Substitutions in a minibinder against a nuclear transport factor 2 family protein

The target, a nuclear transport factor 2 family protein from the Terrabacteria group: MSLLADHVRRFNEGVRTGDFSTMAAAFTEDAEMHFEGVPAGPFLGRDAIEAAYREQPPDDEVEIIGSEERDGVVIARYAWRRDNGRKAGEMRLYPRNRHIRKLVVTFE

The starting binder, a helical design of 89 residues: MREELKEELIRLLKEAREEVREQGPTPLNLKALEVISEAIEYIRESPEDLKTRARKAKEREDEVFSKFVDMRILQKYVRVVRVIERILA

A model of the two together, with the target as the first chain:
Amino acid sequence: MSLLADHVRRFNEGVRTGDFSTMAAAFTEDAEMHFEGVPAGPFLGRDAIEAAYREQPPDDEVEIIGSEERDGVVIARYAWRRDNGRKAGEMRLYPRNRHIRKLVVTFE
Amino acid sequence: MREELKEELIRLLKEAREEVREQGPTPLNLKALEVISEAIEYIRESPEDLKTRARKAKEREDEVFSKFVDMRILQKYVRVVRVIERILA
Repeated sequence: MSLLADHVRRFNEGVRTGDFSTMAAAFTEDAEMHFEGVPAGPFLGRDAIEAAYREQPPDDEVEIIGSEERDGVVIARYAWRRDNGRKAGEMRLYPRNRHIRKLVVTFE
Repeated sequence: MREELKEELIRLLKEAREEVREQGPTPLNLKALEVISEAIEYIRESPEDLKTRARKAKEREDEVFSKFVDMRILQKYVRVVRVIERILA
């Protein structure tokens, strides 16, 4: 199963339950989460990532409307489920083994 | 052009405020609502030039928005940042 698909599933489960610990566990201990174009983050380390989601839990689920892999980086276009498939931005997922070393989120 | 950017900035701030309001009354969200509302009033009513108003509003807003991970809220805020960058250019 792809690391991208697992990440999205775990993110969406976190939205439904309020518990993002399973999503955070898929990141490496020293992982980084970046948000382009806003002052949020970077959140450095698995524990900082989980703490950020616990403090400010997102309330909308996402779907992937297209993806490709380039030079070991997964580039995915995402949409919010509420917005009927309209592209909201990109996720750039940098794997390390079966974990996420770095995730970059962009916005439109 | 300057008045158009000011009006656009206010419109985008109102959109970000509505998105934050829809997420419910967490302490962080309540602080963000306060800061956005103050920014709108400041941008609208201050005697300072628009660049100064935009810069000061962004400094205050960035302090709060640095803590957010909610991508819907951050999407609204990125549009505010982009208009401010155009004002400051």

The target's site combines a hydrophobic surface (F11, F35, W80, F107), a mostly nonpolar loop (G37 to F43) and a polar region (Q56, D59, D60, R82, D83). The binder meets it mainly with helix 4 and the preceding loop. Every verdict on binding comes from a computed assessment of a predicted structure, so nothing here is measured. Each mutant is made from, and compared with, the template, meaning the best design so far.

1. What does L28R/S66G do to the starting binder? Result: Predicted binding is essentially unchanged. In helix 2, R28 rests against target Q56, which leucine only grazes. In helix 3, G66 gives up serine's packing against target P39 and just brushes target P39 and A40. A small gain may offset a small loss, or neither may matter much. The starting design remains the template.

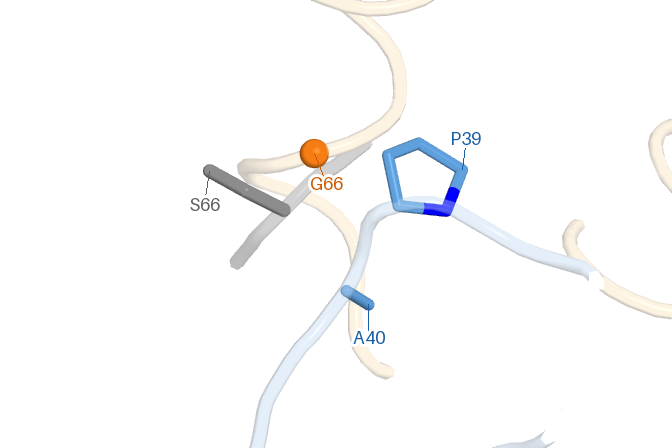
S66G beside target P39 and A40, with the old side chain gray, the new residue orange and target residues blue. Throughout, dashed lines are the polar contacts of just the one model drawn; a bond that most other predictions lack is treated as absent in the text.

2. How does V69F/D70L fare? Result: Predicted binding is greatly reduced. In the template's loop, V69 nestles among target F35, F43, A52 and Q56, while D70 lies against target P58 and makes a backbone hydrogen bond to target Q56. The mutant cannot be placed reliably, so its contacts are unknown. Phenylalanine may crowd the valine's niche, or leucine may disturb the turn into helix 4.

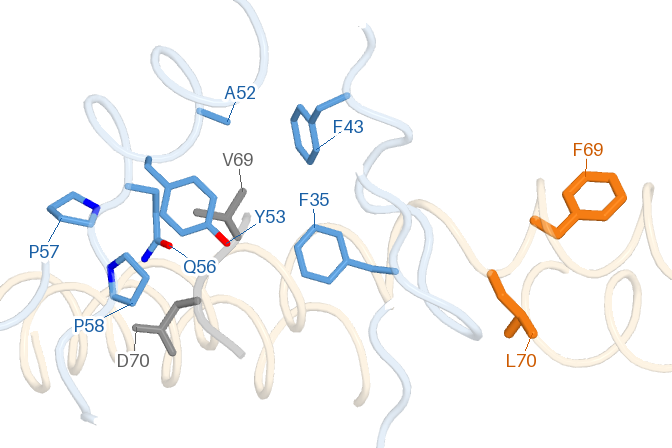
V69F/D70L overlaid on the template's pose, near target F35, F43, A52, Q56 and P58.

3. What follows from R79Y/R82M in helix 4? Result: The mutant underperforms badly in silico. The template's R79 and R82 hydrogen-bond to the target backbone at E108 and F107, respectively. No dependable arrangement emerges for the mutant, possibly because it loses this hold on the end of the target chain.

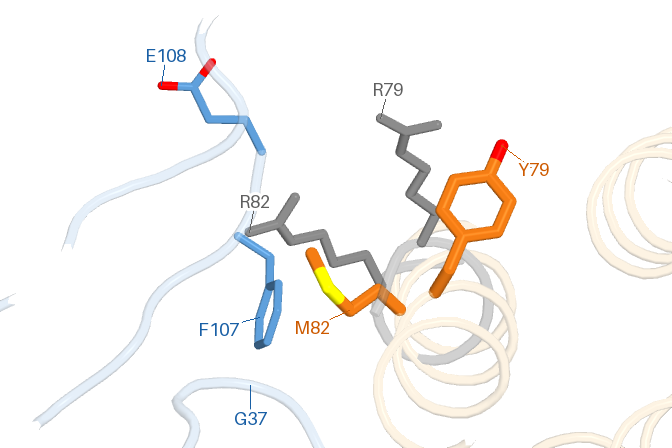
R79Y/R82M overlaid on the template's pose, near target G37, F107 and E108.

4. What is the effect of Y77W/R79L? Result: Predicted binding falls sharply. Binder Y77 normally lies against target P39, and R79 bonds to the backbone of target E108. The mutant's position is uncertain. Leucine's side chain cannot donate that hydrogen bond, and tryptophan may be too broad beside the proline, so either could be responsible.

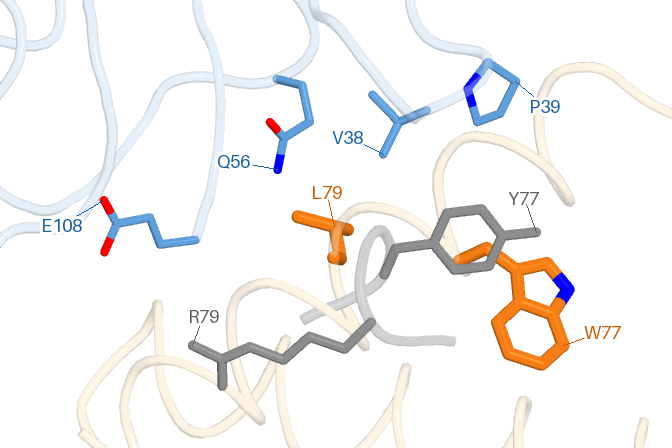
Y77W/R79L superposed on the template's pose, with target V38, P39, Q56 and E108.

5. How does S66V/F68L compare with the template? Result: It underperforms in silico by a wide margin. Binder S66 contacts target P39, whereas F68 only skims target A40, F43 and Q56. These light contacts do not explain so large a loss, and the mutant offers no trustworthy complex to inspect. Valine's branching might strain helix 3.

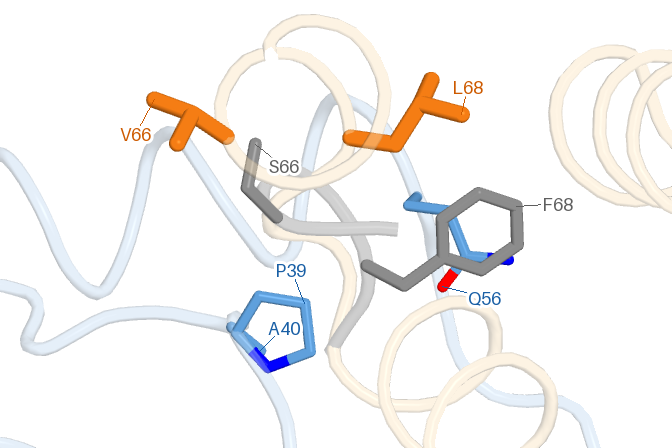
S66V/F68L superposed on the template's pose, with target P39, A40 and Q56.

6. What happens with F65I/Q75W? Result: Predicted binding is strongly reduced. Binder F65 hardly reaches target P39 and A40, but Q75 leans on target F107 and hydrogen-bonds to the backbone of target E108. The mutant has no clear placement. Tryptophan may not fit the glutamine's space, though F65I could also unsettle the binder's own packing.

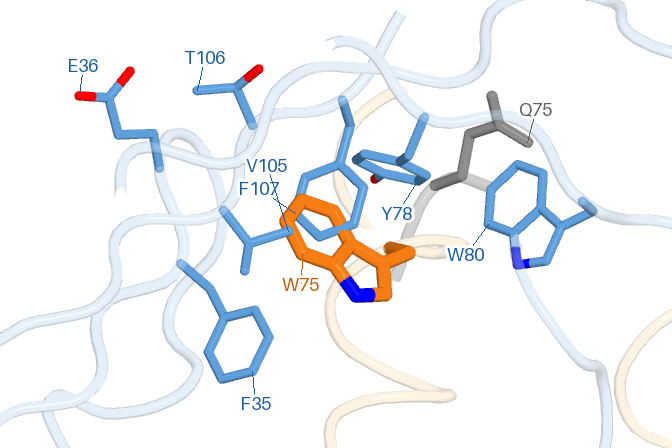
Q75W set on the template's pose, among target residues including F35, Y78, W80 and F107.

7. What does M71L/L74N do in helix 4? Result: Predicted binding drops steeply. The template's M71 reaches target F11, F35, Y78, W80 and F107, and its L74 covers target F35, V38, A40 and F107. The new contacts cannot be assigned. Burying polar asparagine here is probably costly, and branched leucine may follow the aromatic surface less well than flexible methionine.

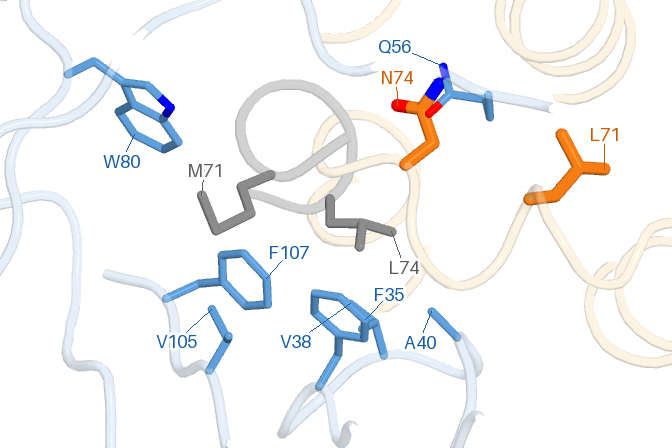
M71L/L74N set on the template's pose, near target F35, V38, A40, W80 and F107.

8. How does R72H/L74W perform? Result: It falls far below the template in silico. Binder R72 lies along target W80 and forms salt bridges with target D60 and D83, despite the nearby positive charge of target R82. With no reliable mutant complex, two explanations remain open: short, mostly neutral histidine may lose the bridges, and tryptophan may overfill the space of binder L74.

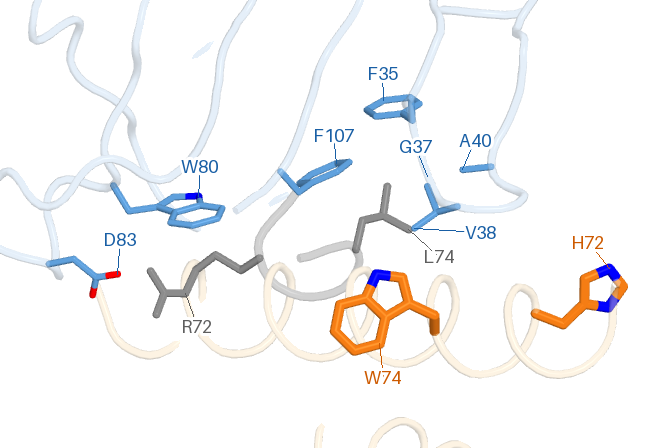
R72H/L74W overlaid on the template's pose, near target F35, V38, W80, D83 and F107.

9. What comes of L28H/R72V? Result: Predicted binding is again much reduced. The mutant's orientation is unresolved, but valine cannot replace the salt bridges of binder R72. That seems the likelier cause, since binder L28 only grazes target Q56 and accepts arginine in mutant 1.

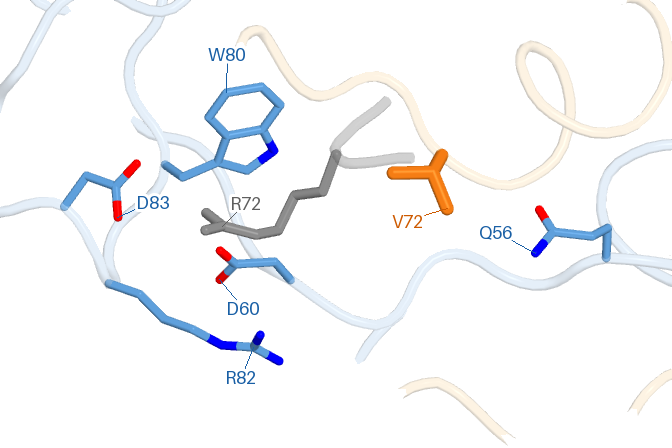
R72V overlaid on the template's pose, near target Q56, D60, W80, R82 and D83.

10. Where does I73L/R79L stand? Result: It underperforms heavily in silico. Binder I73 has no consistent target contact, while R79L removes the group that bonds to the backbone of target E108. No convincing complex is predicted. All three mutants replacing binder R79 fare poorly, which suggests a role for it, although each carries a second substitution.

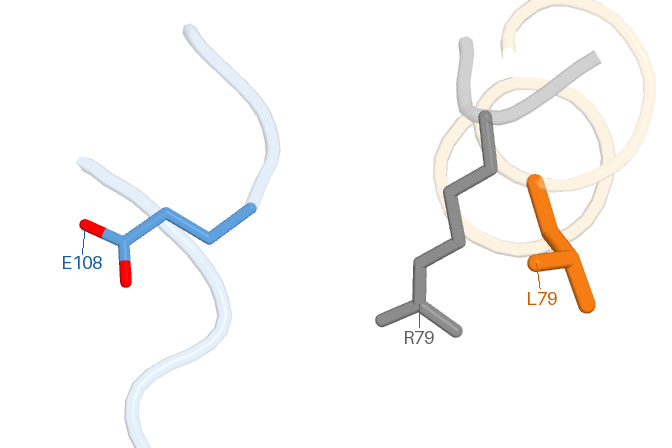
R79L beside target E108.

11. How does the binder respond to S66M/D70Q? Result: Its predicted binding is far weaker. The template's contacts from S66 to target P39 and from D70 to target Q56 and P58 give way to an ill-defined interface. Methionine may crowd the target loop. Alternatively, since aspartate often stabilizes the start of a helix, glutamine may loosen the entry to helix 4.

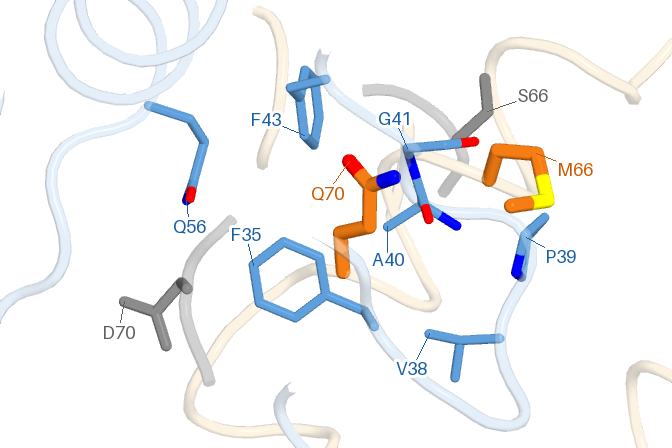
S66M/D70Q superposed on the template's pose, with target residues including P39, A40, G41 and Q56.

12. What does V69I/R72M bring? Result: A large reduction in predicted binding. The mutant cannot be positioned with confidence. Methionine keeps much of the length of binder R72 but lacks the charge that pairs with target D60 and D83. Isoleucine also adds bulk where binder V69 meets target F35 and F43, so lost charge is only one possible cause.

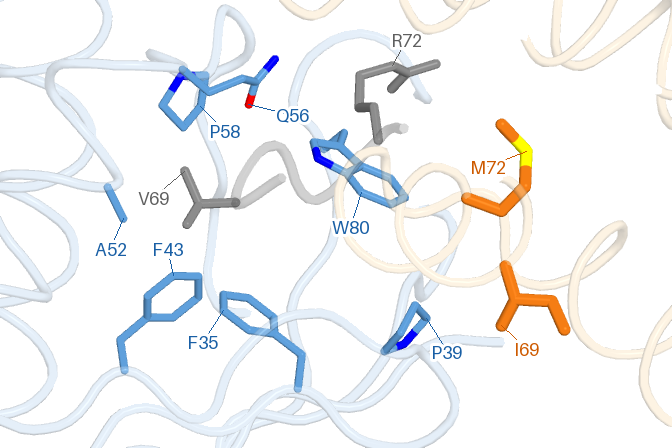
V69I/R72M superposed on the template's pose, with target F35, F43, A52, Q56 and W80.

13. How does Q23R/D62W fare? Result: Predicted binding is greatly improved. In helix 1, Q23 hydrogen-bonds to target D59, whereas R23 keeps the packing there and forms salt bridges with target D59 and D60. W62 contacts target P39, as aspartate does. Elsewhere, binder N29 gains a hydrogen bond to target Q56, and binder S66 trades its contact with target P39 for a backbone bond to target G41. Binder R79 loses its bond to target E108, and binder E19 comes near the like charge of target D60. The new salt bridges plausibly help, but neither substitution is tested alone. This mutant becomes the template.

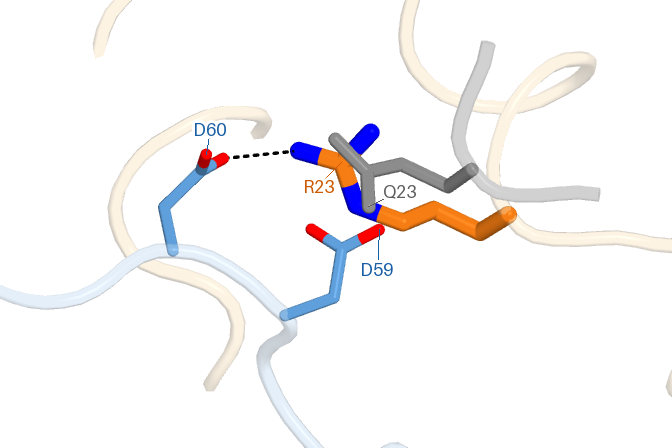
Q23R beside target D59 and D60.

14. What is the effect of R23V/D70E? Result: Predicted binding stays about level. V23 still touches target D59 but forms no salt bridges. E70 keeps aspartate's contacts with target Q56 and P58 and adds a hydrogen bond to the backbone of target D59. Binder Q75 gains contact with target A88 and binder E19 no longer sits near target D60, while binder M71 loses target M91 and binder R82 its bond to target E108. Gains may balance losses, or the R23 bridges may matter less than they appear to. The template keeps R23 and D70.

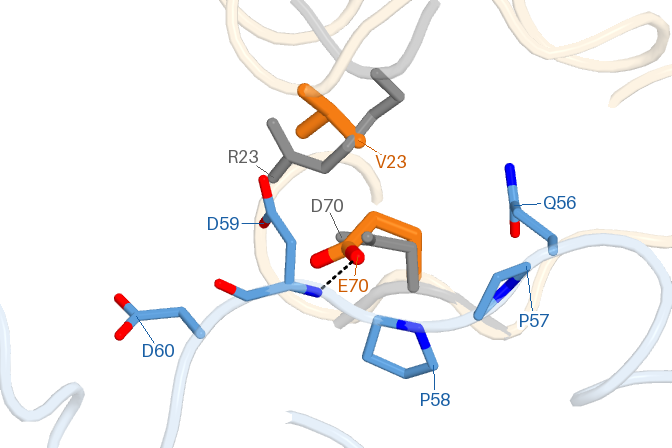
R23V/D70E with target Q56, P57, P58, D59 and D60.

15. What happens with K67I/Q75W? Result: The mutant underperforms severely in silico. Binder K67 scarcely meets target F43, while Q75 in this template hydrogen-bonds to target W80 and rests on target F107. As in mutant 6, no credible placement is found. The shared Q75W points to excess bulk, without proving it.

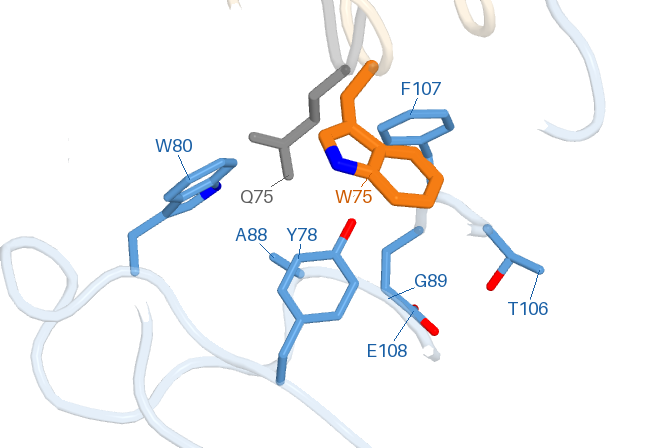
Q75W set on the template's pose, among target residues including W80, A88, F107 and E108.

16. How does W62D/V78A compare with the template? Result: It outperforms the template in silico. The restored D62 touches target P39 just as tryptophan does. V78 contacts target G37, V38 and F107, but A78 keeps only the last. Binder E19 gains a salt bridge with target R82, binder S66 regains target P39, and binder D70 bonds to the backbone of target D59. Lost are the bridge from binder R23 to target D59, and the bond from binder N29 and packing from binder D70 to target Q56. Alanine may let helix 4 settle more favorably, though its effect cannot be separated from the reversion. Both substitutions are carried forward.

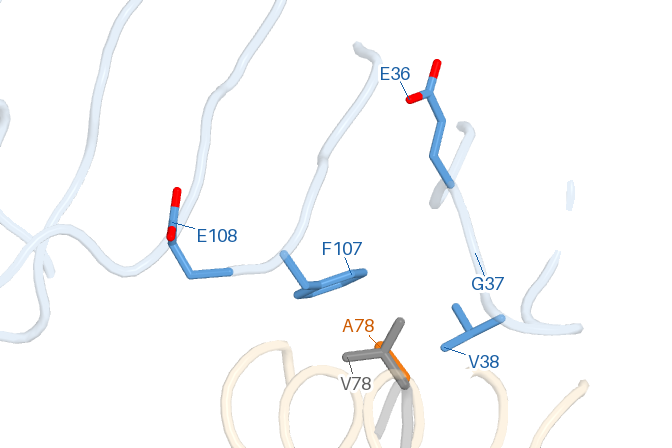
V78A with target E36, G37, V38, F107 and E108.

17. What follows from D70M/L74I? Result: Predicted binding is sharply reduced. The template's D70 hydrogen-bonds to target Q56 and D59, and its L74 fits among target F35, V38, A40 and F107. The mutant's geometry is too uncertain to read. Methionine may disrupt the loop's polar bonding, or isoleucine's different branching may spoil the hydrophobic fit. The template stands.

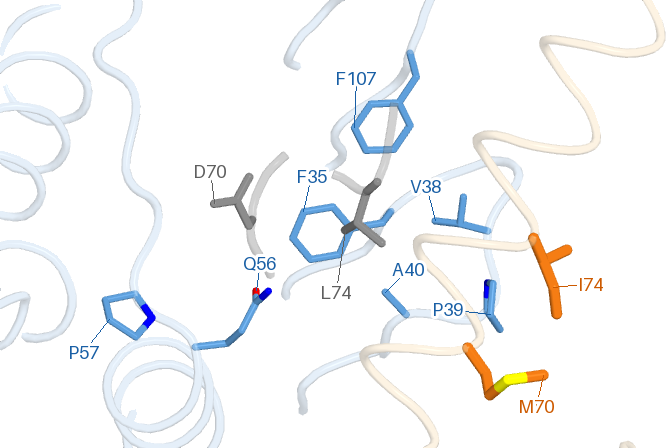
D70M/L74I overlaid on the template's pose, near target F35, V38, A40, Q56 and F107.

The best design overall is mutant 16, which differs from the start by Q23R/V78A and far outperforms it in silico: MREELKEELIRLLKEAREEVRERGPTPLNLKALEVISEAIEYIRESPEDLKTRARKAKEREDEVFSKFVDMRILQKYARVVRVIERILA

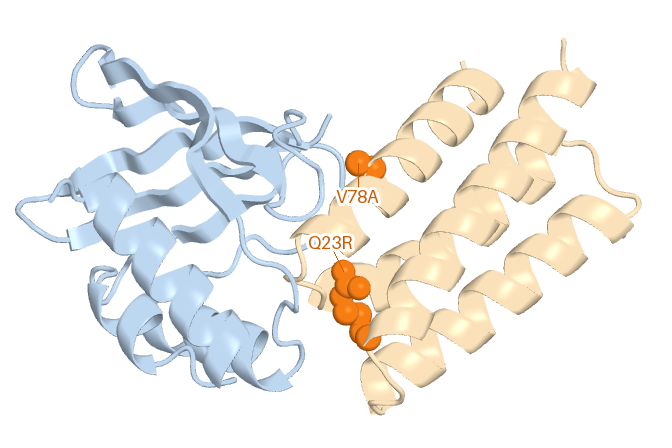
The whole final complex, with the target pale blue, the binder pale orange and the Q23R/V78A side chains as orange spheres.

The predictions favor a hydrophobic center built from binder V69, M71 and L74. In the final complex, valine fits against target F35, F43, A52 and Y53, methionine reaches target F11, W80, M91, V105 and F107, and leucine spans target F35, V38, A40 and F107. Every mutant that alters this trio underperforms in silico, even with similar side chains. Beside it, small alanine at binder position 78 suffices, and tryptophan at 62 is unnecessary.

Around that center, the predictions favor charged and polar binder residues: R72 and, less certainly, R23 toward the target's aspartates, an acidic residue at 70, glutamine at 75, and R79 and R82 toward the target's terminal backbone. Binder position 66 appears to suit a small residue. The changes to avoid are added bulk at binder positions 66, 69, 74, 75 and 77, polarity at 74, and loss of charge at 70, 72, 79 or 82. Because all substitutions come in pairs, each of these single-position preferences remains an inference.